# Substitutions in a minibinder against a recombinase domain

The target is a resolvase/invertase-type recombinase catalytic domain-containing protein from Actinomycetes.

Target sequence: MKVGYARVSTIEQDAERQVARLLELGVPEDRIYSDVGFSGAKMTRTGLDNALAAVREGDTFVVPALDRLARNTEGALEVVRRLTDAGVIFQNGTTPYDPKDPMAKLFFTILAAVAEAEGGWISIRTREAMARPKVRAKLKGRRPKLTERQDESIAKHMAAGDLAVAEIAHMFNTSRTGVYRAVDRHNKRQPPKAGE

Starting binder: SREKIIKFLDELIEKYEKKVDAELAKRLDKFKEKLIEAFEEYGDNLGDYIQVLEQVLEYLKKNSEDYGEMTKIMIKILEEYIKFVKKELKKE

Backbone model:
């Protein structure tokens, strides 16, 4: 049994177009659910919640396109994961997502990686706007060259392998290149070992 | 070869990390790790792998108009990555 869902714009023509698309995909008219993209100050999910309540294991949950499922990629993937965990087949347009198909797994794995970084970008863009004075204050402290003790500490972290290079760079308010340069400076300060 | 593809991806991500602040660089490093994991899991057939990468890129481009800078950067990364993997496929 198919259940259909789409977020639609406030434009009536768009709502009609998405409904027509779901009908073409074989969704019965009485099993089509929708939400208007701008429904005032509140985020409205009544259509989505009703569609999710209507599906059962073995049913197919159909969207006209993936961007009609949620406002962002992370939101869409969360719903898809919930559907597949419940044994509901997710269908994006004419393409069913089979959780056993390696290529479908790969597609959503990469898209999930993008969504995770997008979430960070949204936060970072807000923090970047607020934090340019803070980053400038921190960069003021970072503009002075790394000390010999800092070079040594960076080299110890690199040798231990317990942190990613980017994490070390953040810890010492420097770049990934700055981490490698700190290691190089530290190594050049070391007495040569016999046979080297 | 698999080693060449992983090395190229590491160098490609590092190129873009130099153009952004430390927090964005951290996100790109995680993105790199996920791409490497995906390649190690699913990269045995380069033709199929490329086809899926192109599908992701097409989806992102269709929906990119309101994207932040991170998504635009990832689109550019995927474009360059796909180009390199296609070059490696021709050698096989």
């Amino acid at each position: 049994m198919k259940v259909g869902y789409a977020r639609v714009s406030t434009i009536e023509q768009d709502a009609e177009r998405q409904v027509a698309r779901l009908l073409e995909l074989g969704v019965p008219e009485d099993r089509i659910y929708s939400d208007v993209g701008f429904s005032g100050a509140k985020m409205t999910r009544t259509g989505l919640d009703n569609a999710l309540a209507a599906v059962r294991e073995g049913d197919t949950f159909v969207v006209p396109a993936l961007d009609r499922l949620a406002r962002n990629t992370e939101g869409a993937l969360e719903v898809v994961r919930r559907l597949t965990d419940a044994g509901v087949i997710f269908q994006n347009g004419t393409t069913p997502y089979d959780p056993k198909d390696p290529m479908a797994k790969l597609f959503f794995t990469i898209l999930a990686a993008v969504a995770e970084a997008e979430g960070g970008w949204i936060s970072i863009r807000t923090r970047e706007a607020m934090a340019r004075p803070k980053v400038r204050a921190k960069l003021k402290g970072r503009r002075p060259k790394l000390t010999e003790r800092q070079d040594e500490s960076i080299a110890k972290h690199m040798a231990a392998g317990d942190l990613a290079v980017a994490e070390i760079a953040h810890m010492f308010n420097t770049s990934r290149t700055g981490v490698y340069r700190a290691v190089d400076r530290h190594n050049k300060r070391q007495p040569p070992k016999a046979g080297e | 070869s698999r080693e060449k593809i992983i090395k190229f991806l590491d160098e490609l991500i590092e190129k873009y990390e130099k153009k952004v602040d430390a927090e964005l660089a951290k996100r790109l490093d995680k993105f790199k790790e996920k791409l490497i994991e995906a390649f190690e899991e699913y990269g045995d057939n380069l033709g199929d792998y490329i086809q899926v990468l192109e599908q992701v890129l097409e989806y992102l481009k269709k929906n990119s108009e309101d994207y932040g800078e991170m998504t635009k950067i990832m689109i550019k990364i995927l474009e360059e990555y796909i180009k390199f993997v296609k070059k490696e496929l021709k050698k096989e």

All structures and binding effects described here come from computational prediction, not laboratory measurement.

## Aspartate 21 to tyrosine, glutamate 23 to arginine, arginine 27 to tryptophan

Which is predicted to bind more tightly, this design or the starting binder? The starting binder, which remains the incumbent, or best so far.

In helix 2, Trp27 gains contacts with target Glu116, Ala117 and Gly120, but Arg23 lands near target Arg127. Loop residue Tyr21 makes no steady contact. The binder shifts, losing Thr71's hydrogen bond to target Glu118 while forming others. Charge repulsion may contribute to the setback.

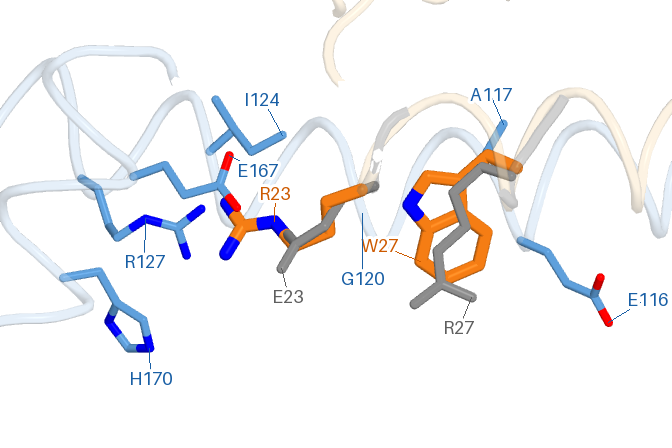
Arginine 27 to tryptophan and glutamate 23 to arginine (old gray, new orange), with target Glu116, Ala117 and Arg127 (blue). Dashes in these pictures mark polar contacts in a single prediction; the text goes by what most predictions agree on, which may be fewer bonds.

## Tyrosine 42 to glutamine, valine 56 to aspartate, methionine 74 to arginine

What happens to predicted binding with these substitutions? It gets far weaker, and no reliable pose emerges.

The original residues, on helices 2, 3 and 4, cover a largely hydrophobic target stretch including Leu106, Phe107, Ile110 and Val114. Burying charges there is probably costly, though no single substitution can be blamed.

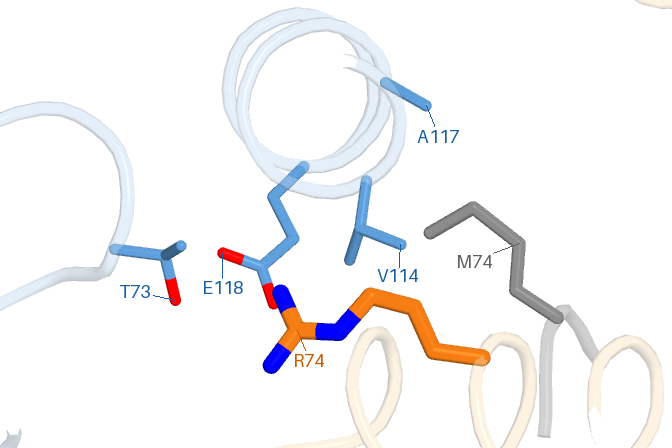
Methionine 74 to arginine, overlaid on the earlier pose near target Val114, Ala117 and Glu118.

## Lysine 18 to threonine

Would this substitution hurt binding? No, it is predicted to have no real effect. The pose moves, but neither side chain at this helix 1 position steadily touches the target.

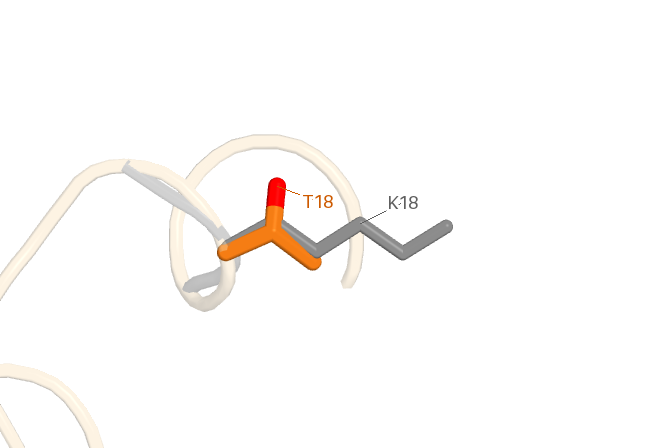
Lysine 18 to threonine, with no target residue nearby.

## Methionine 70 to isoleucine

Is this design predicted to be affinity-enhancing, affinity-reducing or neutral? Neutral. On helix 4, isoleucine keeps methionine's contact with target Ala117 and adds Glu118, suggesting that either hydrophobic side chain serves.

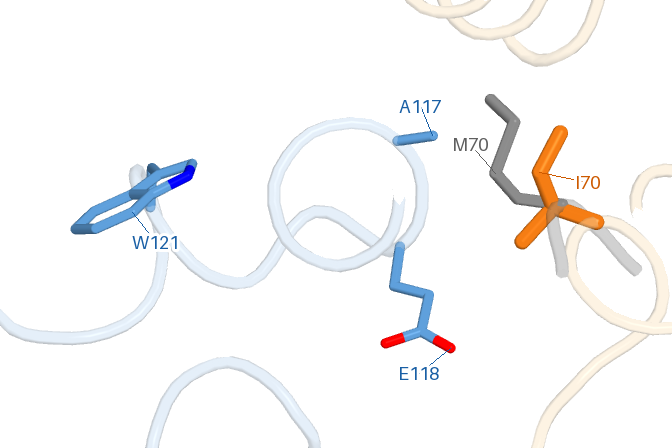
Methionine 70 to isoleucine beside target Ala117, Glu118 and Trp121.

## Valine 52 to isoleucine

Is this a stronger or weaker predicted binder than the incumbent? Neither. From helix 3, both residues rest against target Met103, Leu106 and Phe107, so the extra carbon finds no new partner.

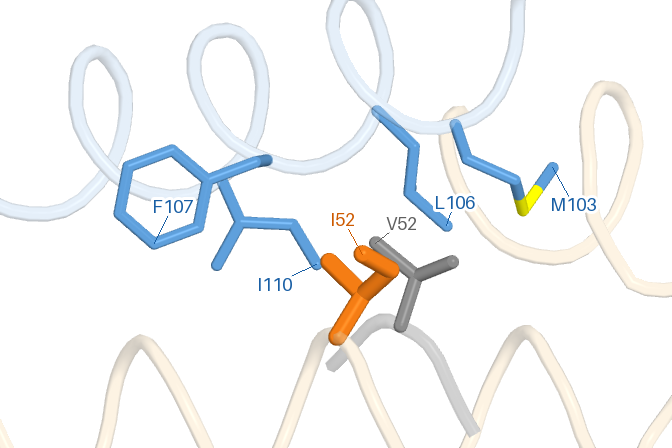
Valine 52 to isoleucine against target Met103, Leu106 and Phe107.

## Phenylalanine 31 to leucine, glutamine 51 to phenylalanine, asparagine 63 to threonine

Would these substitutions strengthen the binder's grip? Yes, the predicted gain is large, and this design becomes the incumbent.

On helix 3, Phe51 reaches target Thr95 and Met103, where glutamine had no steady contact. Leu31 on helix 2 keeps target Ala113 but loses Val114, and loop residue 63 switches from target Asp67 to Arg71. As the pose shifts, binder Gln55 hydrogen-bonds to target Asn92. Added hydrophobic burial may help, but the credit belongs to the set.

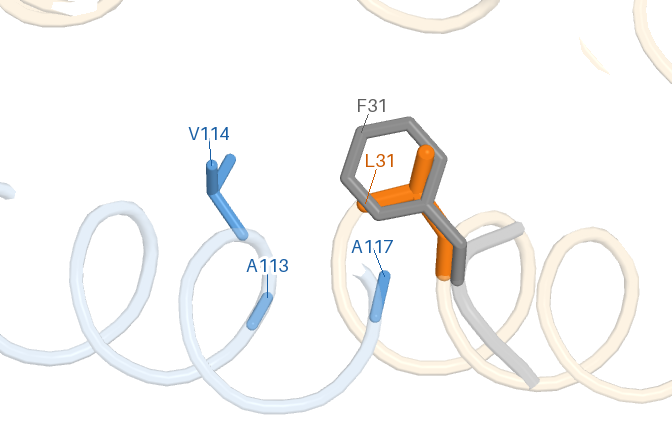
Phenylalanine 31 to leucine near target Ala113, Val114 and Ala117.

## Arginine 27 to glutamine, aspartate 48 to tyrosine, glutamate 65 to threonine

Which is expected to bind more tightly, this design or the incumbent? The incumbent.

Gln27 retains contact with target Gly120, Tyr48 on helix 3 leans more fully on target Met103, and loop residue Thr65 only grazes the target. The shifted binder gains contacts with target Trp121 and Ile124 and loses one with Glu116. These changes do not explain the decline.

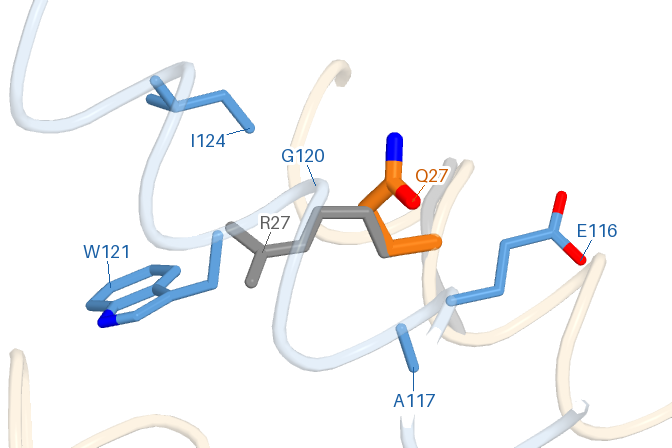
Arginine 27 to glutamine near target Gly120, Trp121 and Ile124.

## Valine 56 to isoleucine

What does this substitution do to predicted binding? It leaves it roughly unchanged. This helix 3 residue keeps target Ile110 and Val114 and adds Phe107 and Leu111. However, the pose shifts and binder Tyr59 loses its hydrogen bond to the backbone of target Ala70. More contacts need not mean a better design.

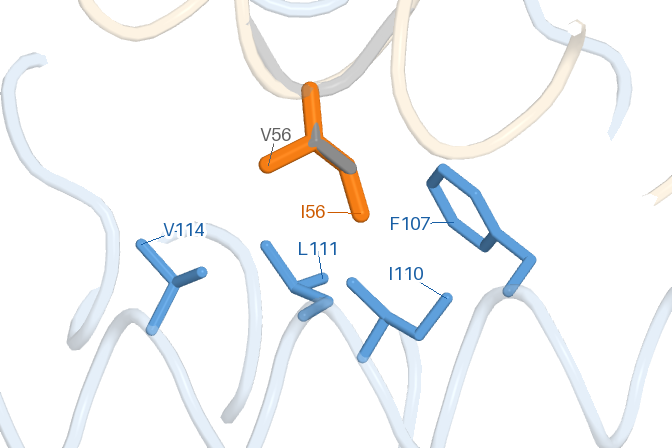
Valine 56 to isoleucine among target Phe107, Ile110, Leu111 and Val114.

## Tyrosine 59 to phenylalanine

Would this substitution hurt binding? No, it is predicted to help, and it is carried into the new incumbent.

The helix 3 ring still lies against target Leu66, Asp67, Asn72, Thr73 and Ala76, but gives up hydrogen bonds to the backbone of Ala70, Asn72 and Thr73. Perhaps those bonds do not repay the cost of stripping water from tyrosine's hydroxyl.

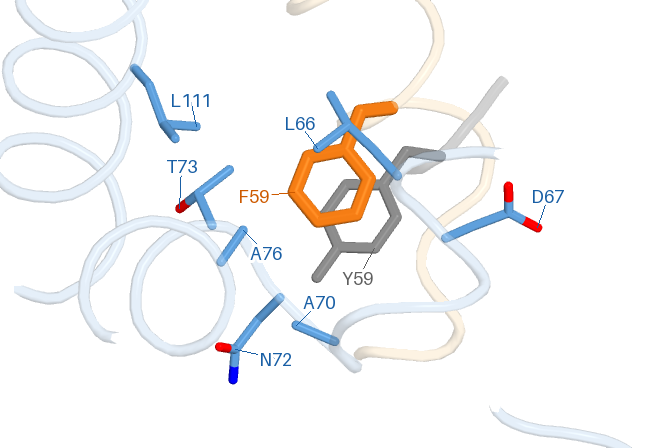
Tyrosine 59 to phenylalanine beside target Leu66, Asp67, Ala70, Asn72 and Thr73.

## Methionine 74 to isoleucine

Does this design raise, lower or preserve predicted affinity? It preserves it. Isoleucine on helix 4 covers the same target residues, Val114, Ala117 and Glu118, so methionine's flexibility seems dispensable.

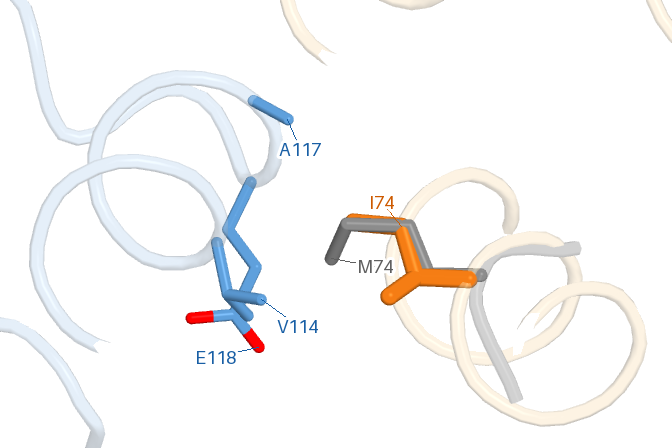
Methionine 74 to isoleucine against target Val114, Ala117 and Glu118.

## Lysine 7 to histidine, phenylalanine 51 to leucine, leucine 60 to alanine

Which describes this design better, stronger or weaker? Neither; its modelled binding matches the incumbent's.

Leu51 keeps target Met103 but loses Thr95, while Ala60 on helix 3 gives up target Val114 and just brushes Glu118. Position 7 stays off the interface. In the shifted pose, binder Val52 reaches target Tyr97 and binder Gln55 hydrogen-bonds to target Thr95, possibly compensating.

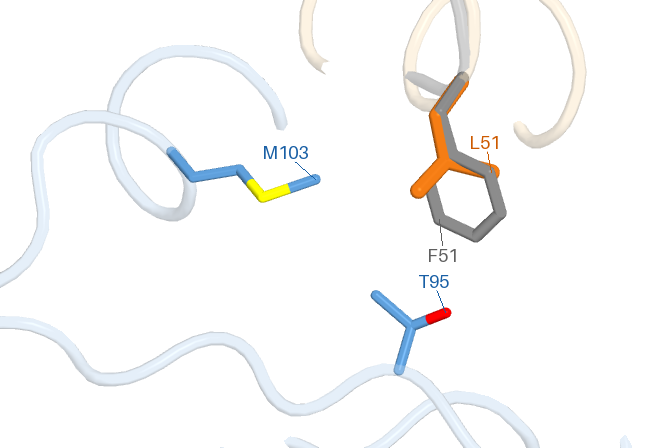
Phenylalanine 51 to leucine near target Thr95 and Met103.

## Lysine 7 to arginine, arginine 27 to isoleucine, glutamate 65 to arginine

Would these substitutions tighten the grip? No, predicted binding stays about where it was.

Ile27 settles against target Ala117, Gly120, Trp121 and Ile124, a region arginine only skims. Meanwhile, position 65 loses target Arg71, and binder Thr71 loses its hydrogen bond to target Glu118. Arg7 makes no steady contact. Gains and losses may cancel.

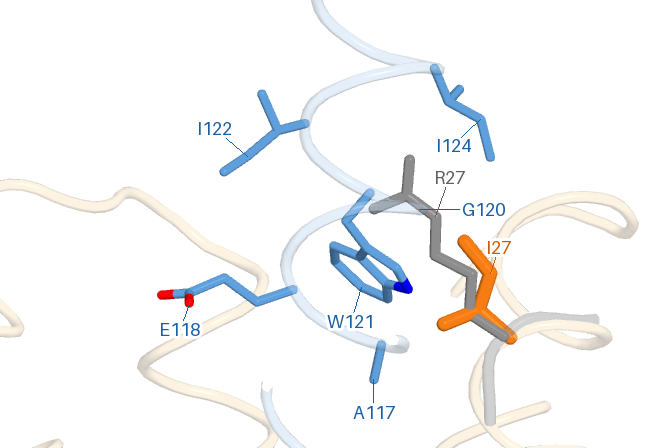
Arginine 27 to isoleucine beside target Ala117, Gly120, Trp121 and Ile124.

## Glutamate 33 to lysine, valine 52 to leucine, leucine 53 to tyrosine

Between this design and the incumbent, which has the tighter predicted binding? The incumbent.

Leu52 trades target Ile110 for Tyr97, neighbouring Tyr53 keeps leucine's contact with target Ile110, and Lys33 stays off the interface. Binder Lys34 gains a salt bridge to target Glu116, but binder Tyr42 and Asp48 lose contacts. The bulkier pair on helix 3 may fit less well.

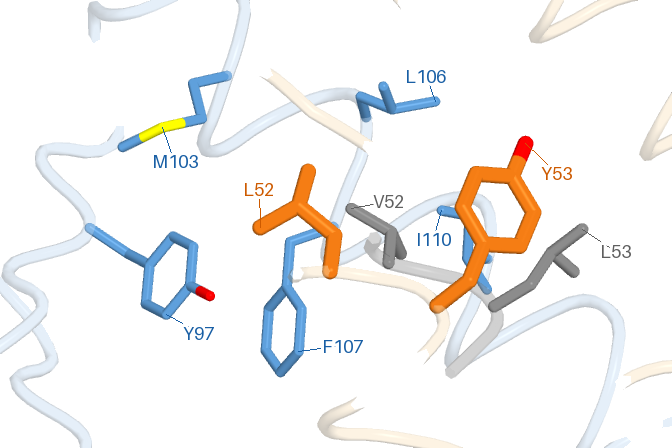
Valine 52 to leucine and leucine 53 to tyrosine near target Tyr97, Leu106 and Ile110.

## Tyrosine 81 to phenylalanine

Would this substitution loosen the binder's hold? No, little effect is expected. Neither ring at this helix 4 position steadily engages the target.

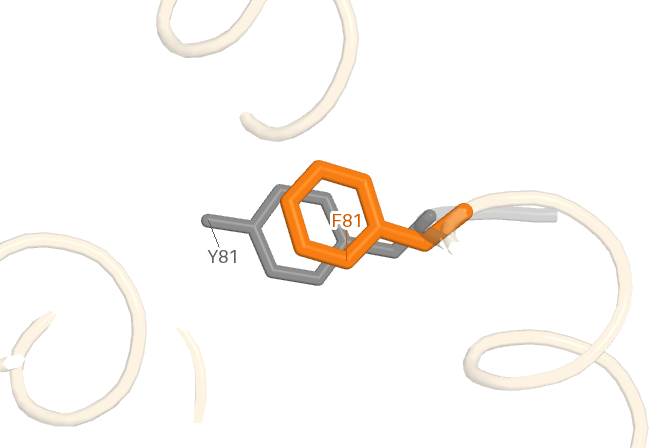
Tyrosine 81 to phenylalanine, with no target residue in range.

## Isoleucine 6 to lysine, tyrosine 42 to tryptophan, valine 52 to leucine

Is the computed effect on affinity enhancing, reducing or neutral? Reducing, by a large margin.

The pose shifts, Trp42 exchanges target Lys105 for Met103, and Leu52 again swaps target Ile110 for Tyr97. Position 6 on helix 1 has no steady target contact, though lysine could disturb the binder's fold. Leu52 is suspect because it recurs in weaker designs, but neither isolates it.

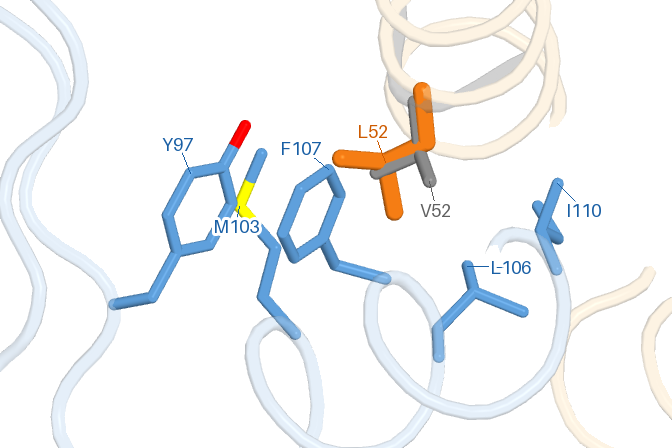
Valine 52 to leucine among target Tyr97, Met103, Phe107 and Ile110.

## Glutamate 41 to lysine, phenylalanine 59 to lysine, methionine 74 to lysine

Is this design predicted to be a stronger or a weaker binder? A far weaker one, which cannot be reliably placed on the target.

Glu41 has no steady contact to lose, but Phe59 covers target Leu66 and Ala76, and Met74 covers target Val114. Lysine's charge probably suits these nonpolar patches poorly, despite the target's acidic residues nearby.

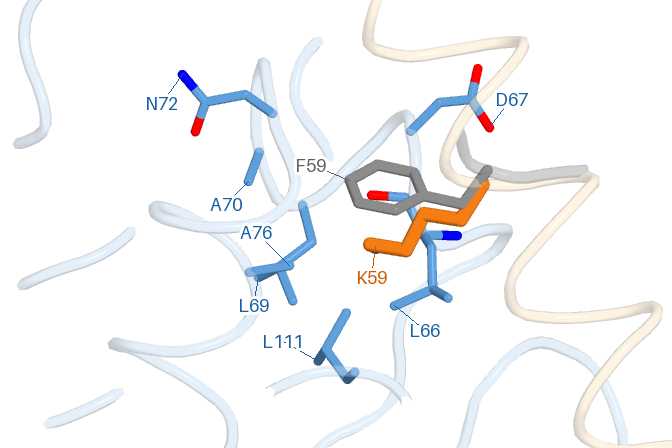
Phenylalanine 59 to lysine, overlaid on the earlier pose near target Leu66, Asp67 and Ala76.

## Glutamate 40 to asparagine

Would this substitution strengthen binding? No, the prediction is about the same. The pose moves, but this helix 2 position lacks a steady target partner with or without its charge.

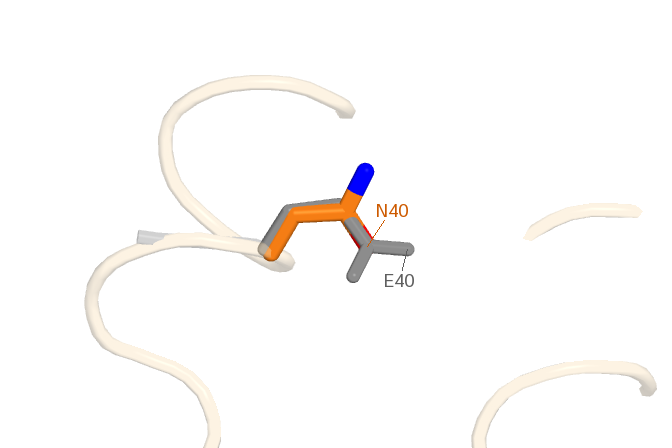
Glutamate 40 to asparagine, with no target residue close by.

## Leucine 60 to methionine

Which is modelled to bind more tightly, this design or the incumbent? Neither; they look equivalent, so the incumbent stays. Both side chains meet target Val114 from helix 3, although binder Leu31, which touches that valine in the incumbent, loses the contact.

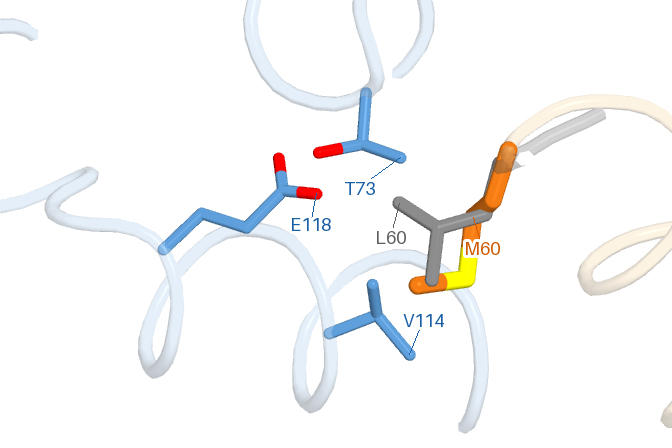
Leucine 60 to methionine near target Thr73, Val114 and Glu118.

## What this target wants from a binder

The best design carries phenylalanine 31 to leucine, glutamine 51 to phenylalanine, tyrosine 59 to phenylalanine and asparagine 63 to threonine. It is predicted to bind far better than the start, with a confidently modelled interface.

Final binder: SREKIIKFLDELIEKYEKKVDAELAKRLDKLKEKLIEAFEEYGDNLGDYIFVLEQVLEFLKKTSEDYGEMTKIMIKILEEYIKFVKKELKKE

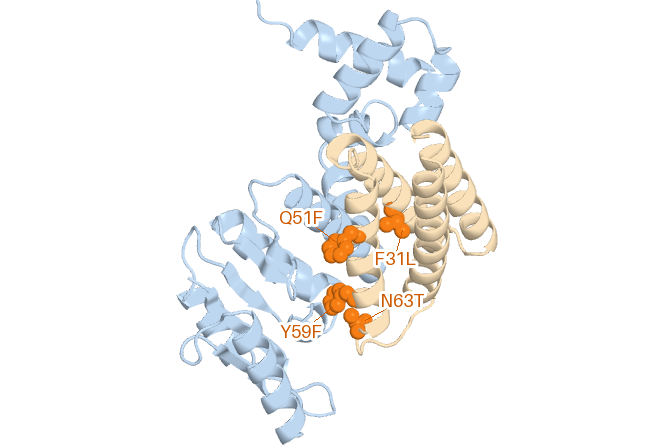
The final complex, with the target pale blue, the binder pale orange and substituted side chains as orange spheres.

The predictions favor a hydrophobic face along the target helix running from Pro102 to Glu118. Binder Tyr42 covers one end, Val52, Leu53 and Val56 the middle, and Leu31, Met70 and Met74 the other end. Valine or isoleucine suits positions 52 and 56, and methionine or isoleucine suits 70 and 74.

Beside that face, they favor phenylalanine over tyrosine at binder position 59, the only gain traced to a single substitution. Position 51 suits a hydrophobic residue against target Met103, while position 60 is more tolerant. At the edges, binder Gln55 hydrogen-bonds to target Asn92 and Tyr97, binder Thr71 does so to target Glu118, and binder Thr63 rests on target Arg71.

The predictions argue against charges at binder positions 56, 59 and 74, and more tentatively against leucine at 52, bulkier rings at 42 and 53, and arginine at 23. Each of these warnings rests on substitutions made in combination.